Minibinder designs against ribosomal RNA large subunit methyltransferase H

The target was bacterial ribosomal RNA large subunit methyltransferase H.

Target sequence: MKISIIGVGKTKFDYLNSGIERFVKMIKPMAKIEFIILKEQSSKSNCVELESNMILKSIPKDFRSILLDVKGSRVSSHQFANIISKEKDNGKNICFITGGHLGVSENLKRNVDLKISISDMTFTHQMVRLLLIEQIYRGFSIINNLNYHK

Starting binder sequence: GLSPADSREMRREAYLYVQSTGRKYGPKASPAQQANARDAVRAVGGLLDYEALSDEDRREYDRLLALVERADAGALFRRAMEFVDFVDRVLAR

Here is the predicted structure of the unmutated complex.
Amino acid sequence: MKISIIGVGKTKFDYLNSGIERFVKMIKPMAKIEFIILKEQSSKSNCVELESNMILKSIPKDFRSILLDVKGSRVSSHQFANIISKEKDNGKNICFITGGHLGVSENLKRNVDLKISISDMTFTHQMVRLLLIEQIYRGFSIINNLNYHK
Amino acid sequence: GLSPADSREMRREAYLYVQSTGRKYGPKASPAQQANARDAVRAVGGLLDYEALSDEDRREYDRLLALVERADAGALFRRAMEFVDFVDRVLAR
């Protein structure tokens, strides 16, 4: 199973990158993780539309697209695991999408397959990237533990 | 070195990570989450020039860092927030 993660702007701080890499290493036996990091357009007045169009063009063909949005459907760790399990069982790959500093366009929201929220709290776009990779690892841990206990 | 704006951003990001992870998981935080919290503390501590600190600030730095290093998962995130707050106070002077 391949999981792509689209983000806007590089992760600035070494400790965030190290934290992300720590979880990527632990996921590696269960899935291939690919980061697609797009250039931030924050200096431009239409940056949200520019960034969202770049995101749409970057979604890999035939991947299930899932946007992280605080107004998306709230999911528990178990519900998140079920989303991954369903796509894996159907032979599908997943593309998770995080927006830039100012969020994403309505056009992008309408053109993804699913919109979810993994937290009630508002985080920066860089921190959401770390929280997402942690949740992906937890999702696979739940899937494996469920299989073990059943 | 980080610019003053990047320094503030880094401290803010570290505090948010430690606070949210501590509230959500606390003693149930995984070894990887605990390691990330300790790395965040180390990164924030590195923003200070330790040799330029007053004797009082060096003693508090050492005291708070030791509390983080000794903490189990139940105390780690509280101690990490205390350390980040300390660094913020020093840099605000």
């Amino acid at each position: 199973m391949k999981i792509s993660i689209i983000g806007v702007g590089k992760t600035k701080f070494d400790y965030l990158n190290s934290g992300i890499e720590r979880f990527v290493k632990m996921i590696k036996p269960m899935a291939k993780i690919e980061f697609i990091i797009l250039k931030e357009q924050s200096s431009k007045s239409n940056c949200v539309e520019l960034e969202s169009n770049m995101i749409l063009k970057s979604i890999p063909k035939d991947f299930r697209s899932i946007l992280l949005d605080v107004k998306g459907s709230r999911v528990s760790s178990h519900q998140f695991a079920n989303i991954i399990s369903k796509e894996k069982d159907n032979g599908k790959n997943i593309c998770f999408i995080t927006g830039g500093h100012l969020g994403v366009s309505e056009n992008l929201k309408r053109n993804v397959d699913l919109k979810i929220s993994i937290s009630d709290m508002t985080f920066t776009h860089q921190m959401v990237r770390l929280l997402l990779i942690e949740q992906i690892y937890r999702g696979f841990s739940i899937i494996n533990n469920l299989n073990y206990h059943k | 070195g980080l610019s003053p704006a990047d320094s503030r951003e880094m401290r803010r990001e570290a505090y948010l990570y430690v606070q949210s992870t501590g509230r959500k998981y606390g003693p149930k935080a995984s070894p990887a989450q605990q390691a990330n919290a300790r790395d965040a503390v180390r990164a924030v501590g590195g923003l200070l020039d330790y040799e330029a600190l007053s004797d009082e600030d060096r003693r508090e730095y050492d005291r708070l860092l030791a509390l983080v290093e000794r903490a189990d998962a139940g105390a780690l995130f509280r101690r990490a927030m205390e350390f980040v707050d300390f660094v913020d106070r020093v840099l605000a002077r």

All structures and binding changes were computed by a model that assessed predicted interfaces, and none was measured.

In design 1, the binder mutations p.Met10Trp, p.Glu13Val and p.Tyr25Gln made it much less sticky in prediction than the starting template. Met10 had rested against target Phe13 and Tyr15, Glu13 had hydrogen-bonded to target Thr124, and Tyr25 had lain against target Arg138. Valine cannot make that side-chain bond, but the variant had no reliable placement to examine.

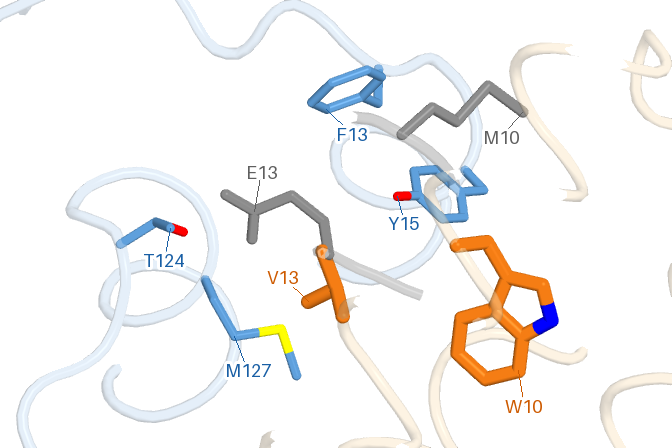
Binder p.Glu13Val and p.Met10Trp, with old side chains gray, new ones orange, and target Phe13, Tyr15, Thr124 and Met127 blue. Only one of the repeated predictions is pictured each time, with dashes for its possible hydrogen bonds; the description keeps to bonds found in a majority of the models.

For design 2, the model suggested that p.Glu9Trp, p.Met10Ile, p.Ala32Glu and p.Ala35Gln greatly hindered recognition. Its docking was uncertain. Tryptophan removed the charge that paired Glu9 with target Lys12, and Glu32 may have suited the greasy target Phe23 and Met26 poorly.

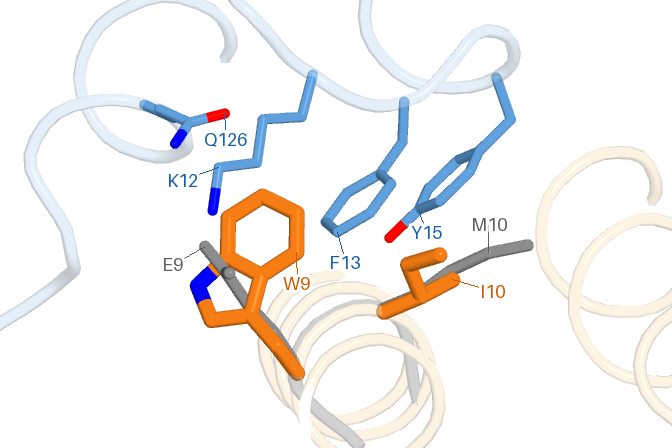
Mutations p.Glu9Trp and p.Met10Ile, overlaid on the template's pose, with target Lys12, Phe13 and Tyr15.

Grafting p.Leu16Ala, p.Ala32Pro and p.Gln33Phe onto the template in design 3 greatly improved its predicted grip. In the second helix, Gln33 had only grazed the target, whereas Phe33 settled against target Phe23 and Glu134, plausibly burying more nonpolar surface. Pro32 kept alanine's contacts, and Ala16 in the first helix sat closer against target Phe123 than leucine had. Binder Ala14 lost a backbone hydrogen bond to target Tyr15. The three mutations, untested separately, entered the template together.

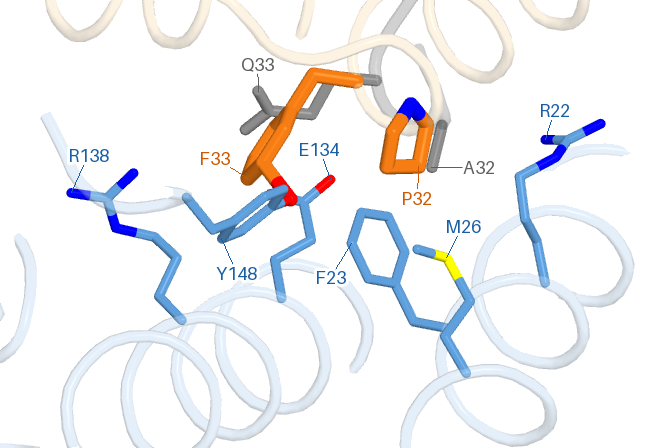
Mutations p.Ala32Pro and p.Gln33Phe with target Arg22, Phe23, Met26 and Glu134.

Design 4 combined p.Asp6Glu, p.Glu9Asp, p.Glu13Gly and p.Ala40Val, and computed binding worsened sharply. Positions 6 and 9 stayed acidic, yet both lost their salt bridges to target Lys12, suggesting that reach mattered as well as charge. Gly13 gave up the hydrogen bond to target Thr124, while Val40 still met target Tyr15.

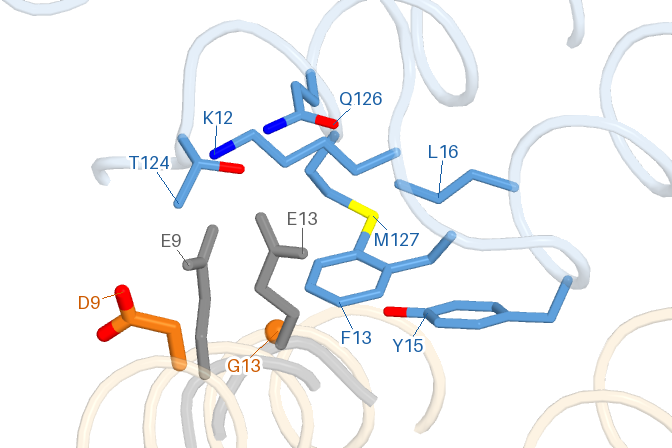
Mutations p.Glu13Gly and p.Glu9Asp with target Lys12, Phe13, Thr124 and Met127.

In design 5, p.Glu13Asp and p.Arg79His rendered the binder stickier in the model. The shorter Asp13 kept the hydrogen bond to target Thr124 and the contact with target Met127. Binder Glu9 now also reached Thr124, perhaps reflecting a closer fit, although Pro32 left target Arg22. Position 79 made no lasting contact before or after. Both mutations joined the template.

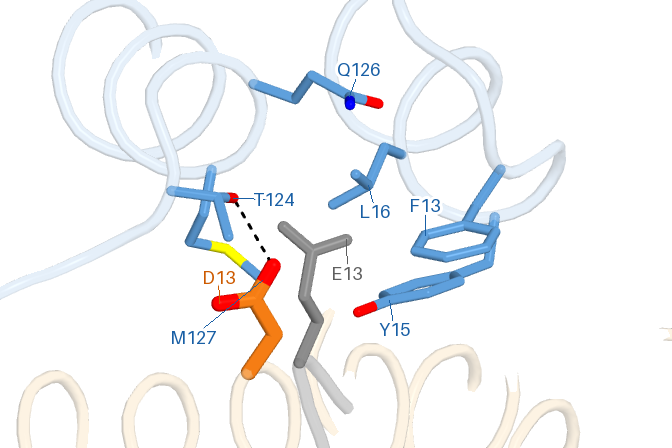
Mutation p.Glu13Asp with target Thr124, Gln126 and Met127.

The model suggested that p.Asp13Gln and p.Lys24Arg, in design 6, left recognition about the same. Gln13 hydrogen-bonded to both the side chain and backbone of target Thr124, so a neutral polar group could serve here. However, Arg24 lost lysine's bond to target Gln135 and approached the like-charged target Arg74, while binder Glu9 lost its salt bridge. Gains and losses may have cancelled, and the template was retained.

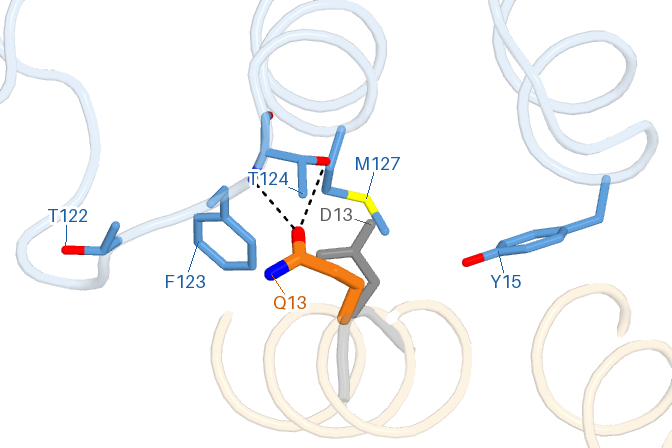
Mutation p.Asp13Gln with target Phe123, Thr124 and Met127.

Adding p.Leu2Val, p.Met10Glu and p.Lys24Glu in design 7 greatly loosened the predicted grip. The shorter Val2 no longer reached target Phe13. Glu10 still lay against target Phe13 and Tyr15, but probably paid a price for placing a charge among aromatic rings. Glu24 traded lysine's hydrogen bonds to target Ile118 and Gln135 for one to target Ser77.

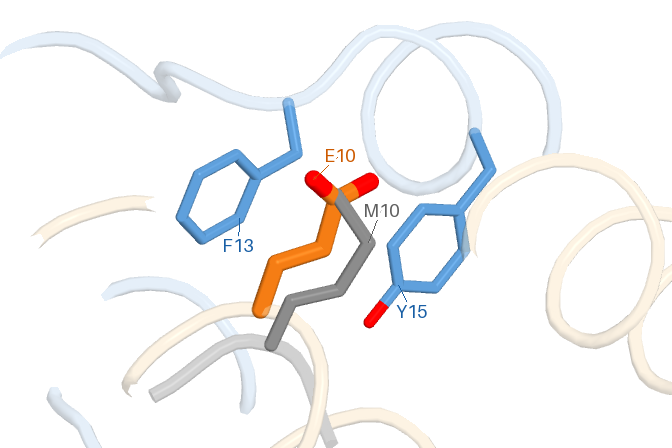
Mutation p.Met10Glu with target Phe13 and Tyr15.

With p.Leu2Phe, p.Ser20Lys, p.Asn36Tyr and p.Ala40Leu in design 8, modelled binding fell steeply. Ser20 had touched target Phe123, Asn36 had hydrogen-bonded to target Arg22 and Glu134, and Ala40 had faced target Tyr15. Every replacement was larger, so crowding was possible, but no dependable complex emerged to show it.

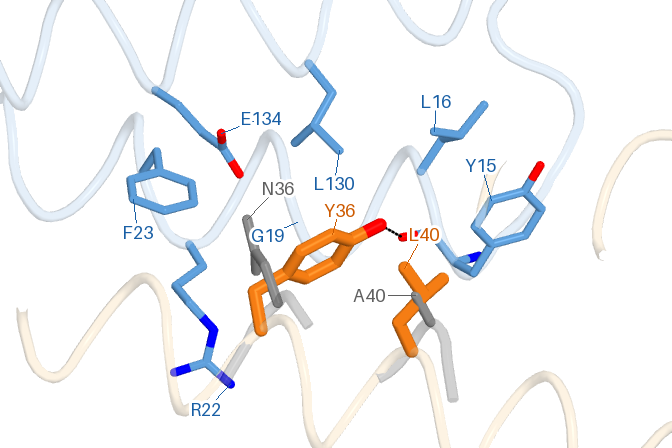
Mutations p.Asn36Tyr and p.Ala40Leu with target Tyr15, Gly19, Arg22 and Glu134.

In design 9, p.Met10Glu, p.Ala16Leu and p.Tyr25Lys made the binder far less sticky in prediction. The model could not settle on a placement. Charge again replaced methionine beside the target's aromatic rings, Leu16 undid the close alanine fit against target Phe123, and Lys25 may have been repelled by target Arg138.

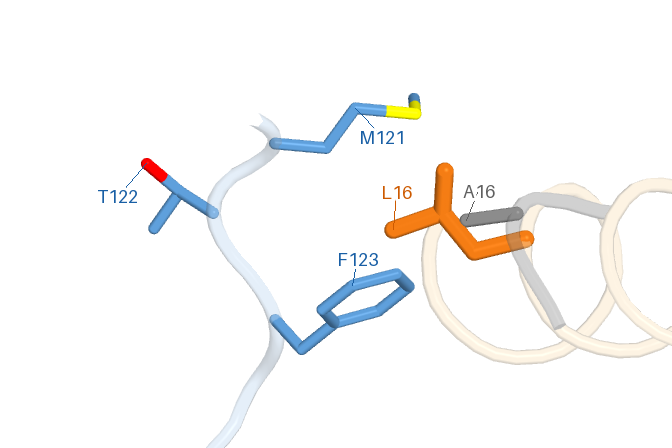
Mutation p.Ala16Leu with target Met121, Thr122 and Phe123.

For design 10, the model indicated that p.Asp6Phe, p.Ala14Ile and p.Ala35Met severely hindered recognition. Phenylalanine could not replace the salt bridge from Asp6 to target Lys12. The other mutations added bulk near target Tyr15 and Arg22, respectively, though the pose was too uncertain to confirm a clash.

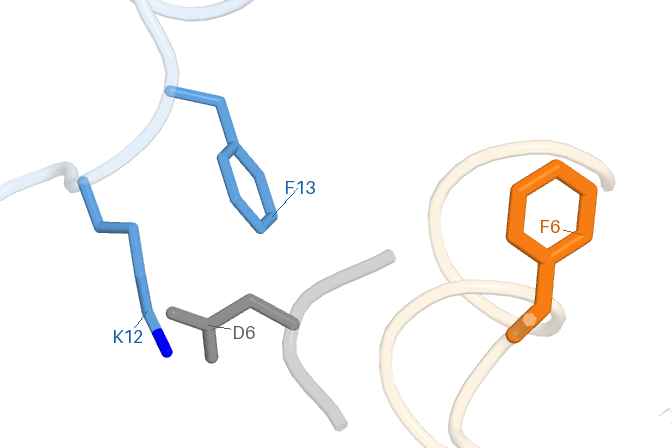
Mutation p.Asp6Phe, overlaid on the template's pose, with target Lys12 and Phe13.

Grafting on p.Asp13Glu, p.Pro31Leu and p.Phe33Met in design 11 weakened the computed grip considerably. Met33 kept contact with target Glu134 but lost target Phe23 and Tyr137, consistent with a need for the broad ring. Glu13 still bonded to target Thr124, although binder Glu9 no longer reached that residue. Position 31 stayed clear of the target.

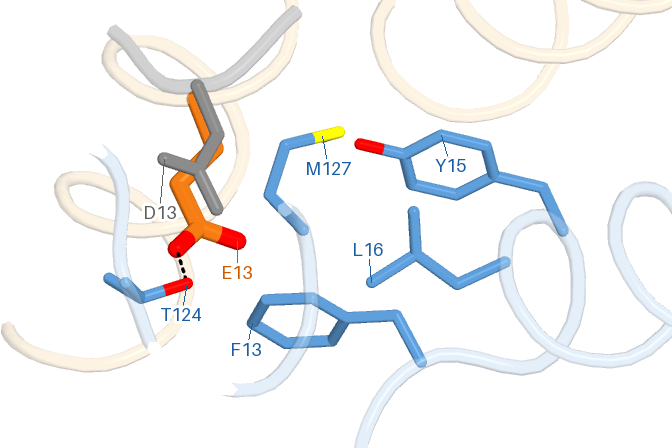
Mutation p.Asp13Glu with target Thr124 and Met127.

Design 12 carried p.Tyr17Glu, p.Phe33Tyr, p.Asp39Leu and p.Ala43Gly, and predicted binding worsened greatly. No trustworthy pose was found. Tyr17 had covered target Met127, Leu130 and Leu131 while hydrogen-bonding to target Glu134, so glutamate would bring charge to a greasy patch beside another acid. Leu39 also removed the salt-bridge partner of target Arg22.

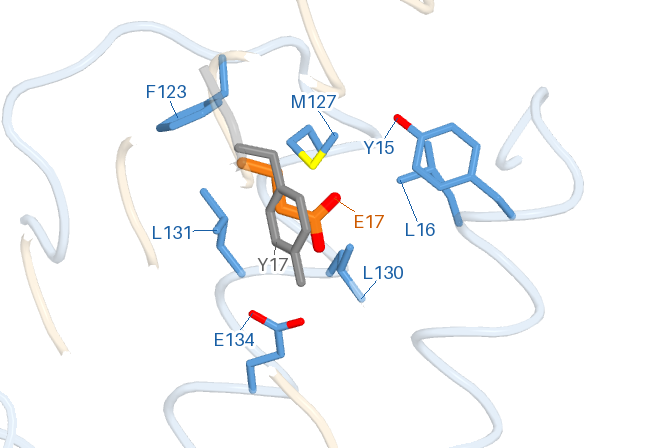
Mutation p.Tyr17Glu, overlaid on the template's pose, with target Met127, Leu130, Leu131 and Glu134.

In design 13, p.Asp13His, p.Ala16Val and p.Asn36His left the modelled binder much less sticky. His13 kept the bond to target Thr124, and Val16 still met target Phe123. His36 exchanged asparagine's hydrogen bonds for contact with target Tyr15, Leu16 and Leu130, a largely nonpolar site that may have suited its polar ring poorly. Binder Lys24 also lost its hydrogen bonds.

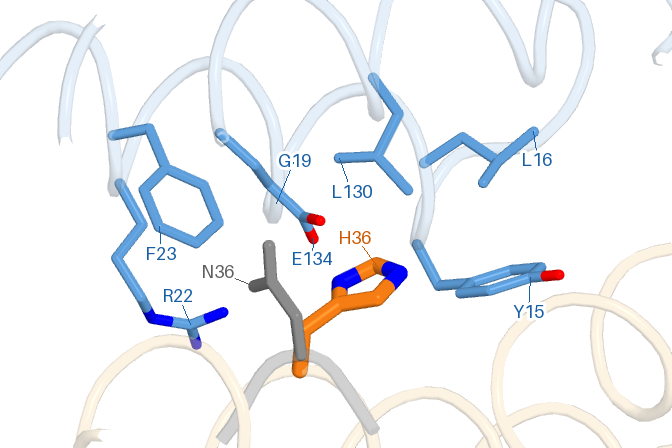
Mutation p.Asn36His with target Tyr15, Leu16, Arg22, Leu130 and Glu134.

The model suggested that p.Leu2Ala, p.Asp6Asn and p.Gln19Glu, in design 14, strongly hindered recognition. Ala2 fell short of target Phe13, and neutral Asn6 only brushed target Lys12 where aspartate had formed a salt bridge. Both changes probably loosened the binder's amino-terminal end. Position 19 remained marginal to target Met121.

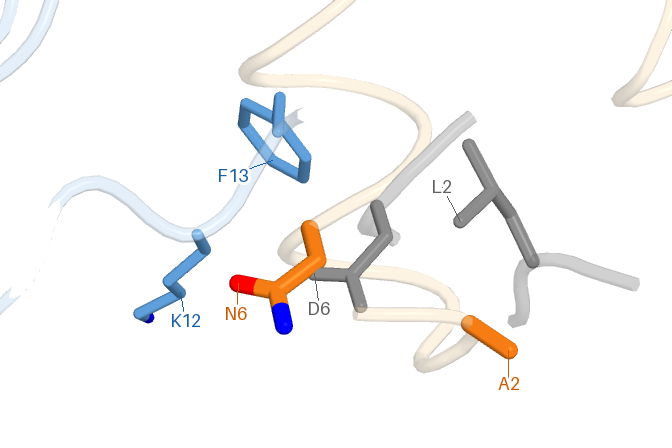
Mutations p.Asp6Asn and p.Leu2Ala with target Lys12 and Phe13.

Introducing p.Asp13Leu, p.Gln19Met, p.Asp39Glu and p.Ala43Leu in design 15 greatly loosened the expected grip. Leucine could not reproduce the hydrogen bond from Asp13 to target Thr124, and Leu43 may have crowded target Tyr15. With the docking unresolved, it was unclear whether Glu39 could still pair with target Arg22.

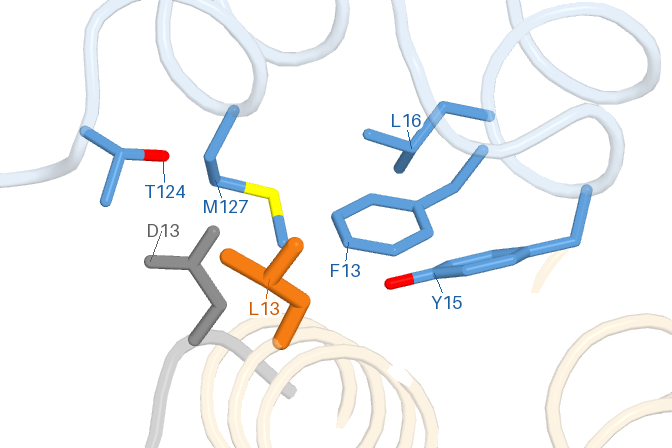
Mutation p.Asp13Leu with target Thr124 and Met127.

Design 16 paired p.Asp13Glu with p.Ala16Ser, and computed binding worsened. Glu13 held its bond to target Thr124 but lost target Met127, and binder Glu9 again withdrew from Thr124. Ser16 still met target Phe123, where its hydroxyl may have been less suitable than alanine's methyl group.

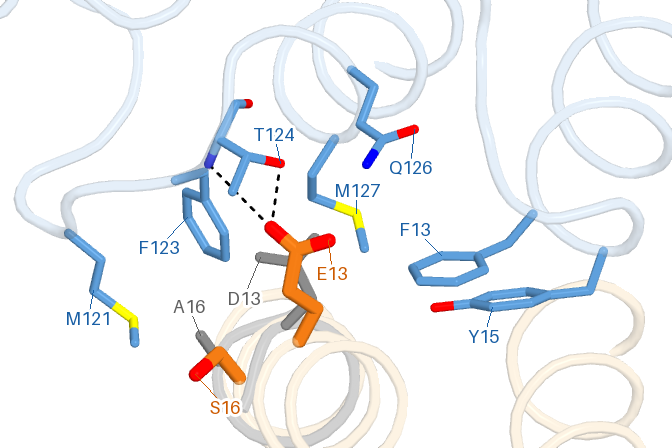
Mutations p.Asp13Glu and p.Ala16Ser with target Phe123, Thr124 and Met127.

In design 17, p.Tyr15Arg, p.Ser20Leu, p.Asn36Phe and p.Met81Arg rendered the binder stickier in prediction. Phe36 gave up asparagine's hydrogen bonds and nestled among target Tyr15, Leu16, Gly19, Met127 and Leu130, while Leu20 spanned target Met121 and Phe123. Added nonpolar burial plausibly outweighed the lost bonds, including those of binder Lys24. Binder Arg23 gained a salt bridge to target Asp120, and binder Tyr25 a hydrogen bond to target Ser77. Neither new arginine made steady contact. All four mutations were kept, with no single one shown to be responsible.

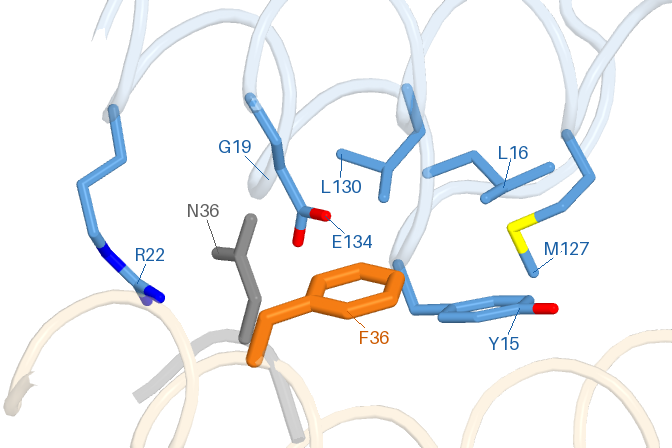
Mutation p.Asn36Phe with target Tyr15, Leu16, Gly19, Met127 and Leu130.

Design 17, which also carried the mutations of designs 3 and 5, was the best overall. It had a confidently modelled interface and was predicted to bind far better than the starting binder.

Final binder sequence: GLSPADSREMRRDARAYVQLTGRKYGPKASPPFQAFARDAVRAVGGLLDYEALSDEDRREYDRLLALVERADAGALFRHAREFVDFVDRVLAR

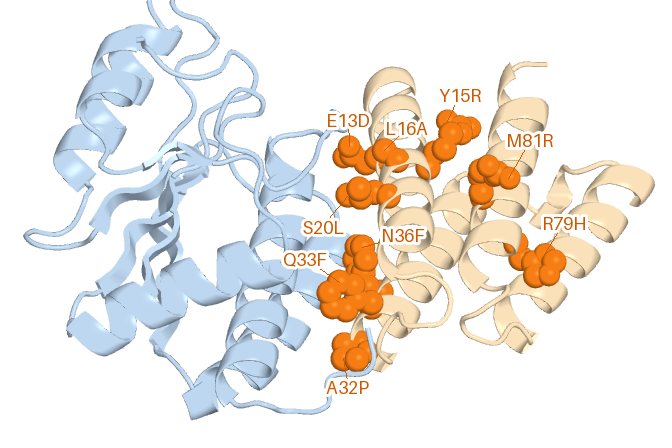
The final complex, with the target pale blue, the binder pale orange, and side chains differing from the start as orange spheres.

The predictions favored a nonpolar core formed by the binder's first two helices, although mutations were always tested in groups. Tyr17 and Phe36 covered the patch around target Met127 and Leu130, Pro32 and Phe33 met target Phe23, and Ala16 and Leu20 met target Phe123. Nonpolar Leu2 and Met10 lay against target Phe13, and small alanines at 40 and 43 faced target Tyr15.

Around that core, the predictions favored Asp6 and Glu9 for target Lys12, Asp39 for target Arg22, Tyr25 beside target Arg138, and a hydrogen-bonding residue such as aspartate at 13 for target Thr124. They disfavored combinations that changed the charge or length of those salt-bridging acids, put charge at 10 or 17, shortened Leu2, removed the ring at 33, or enlarged the alanines at 16, 40 and 43.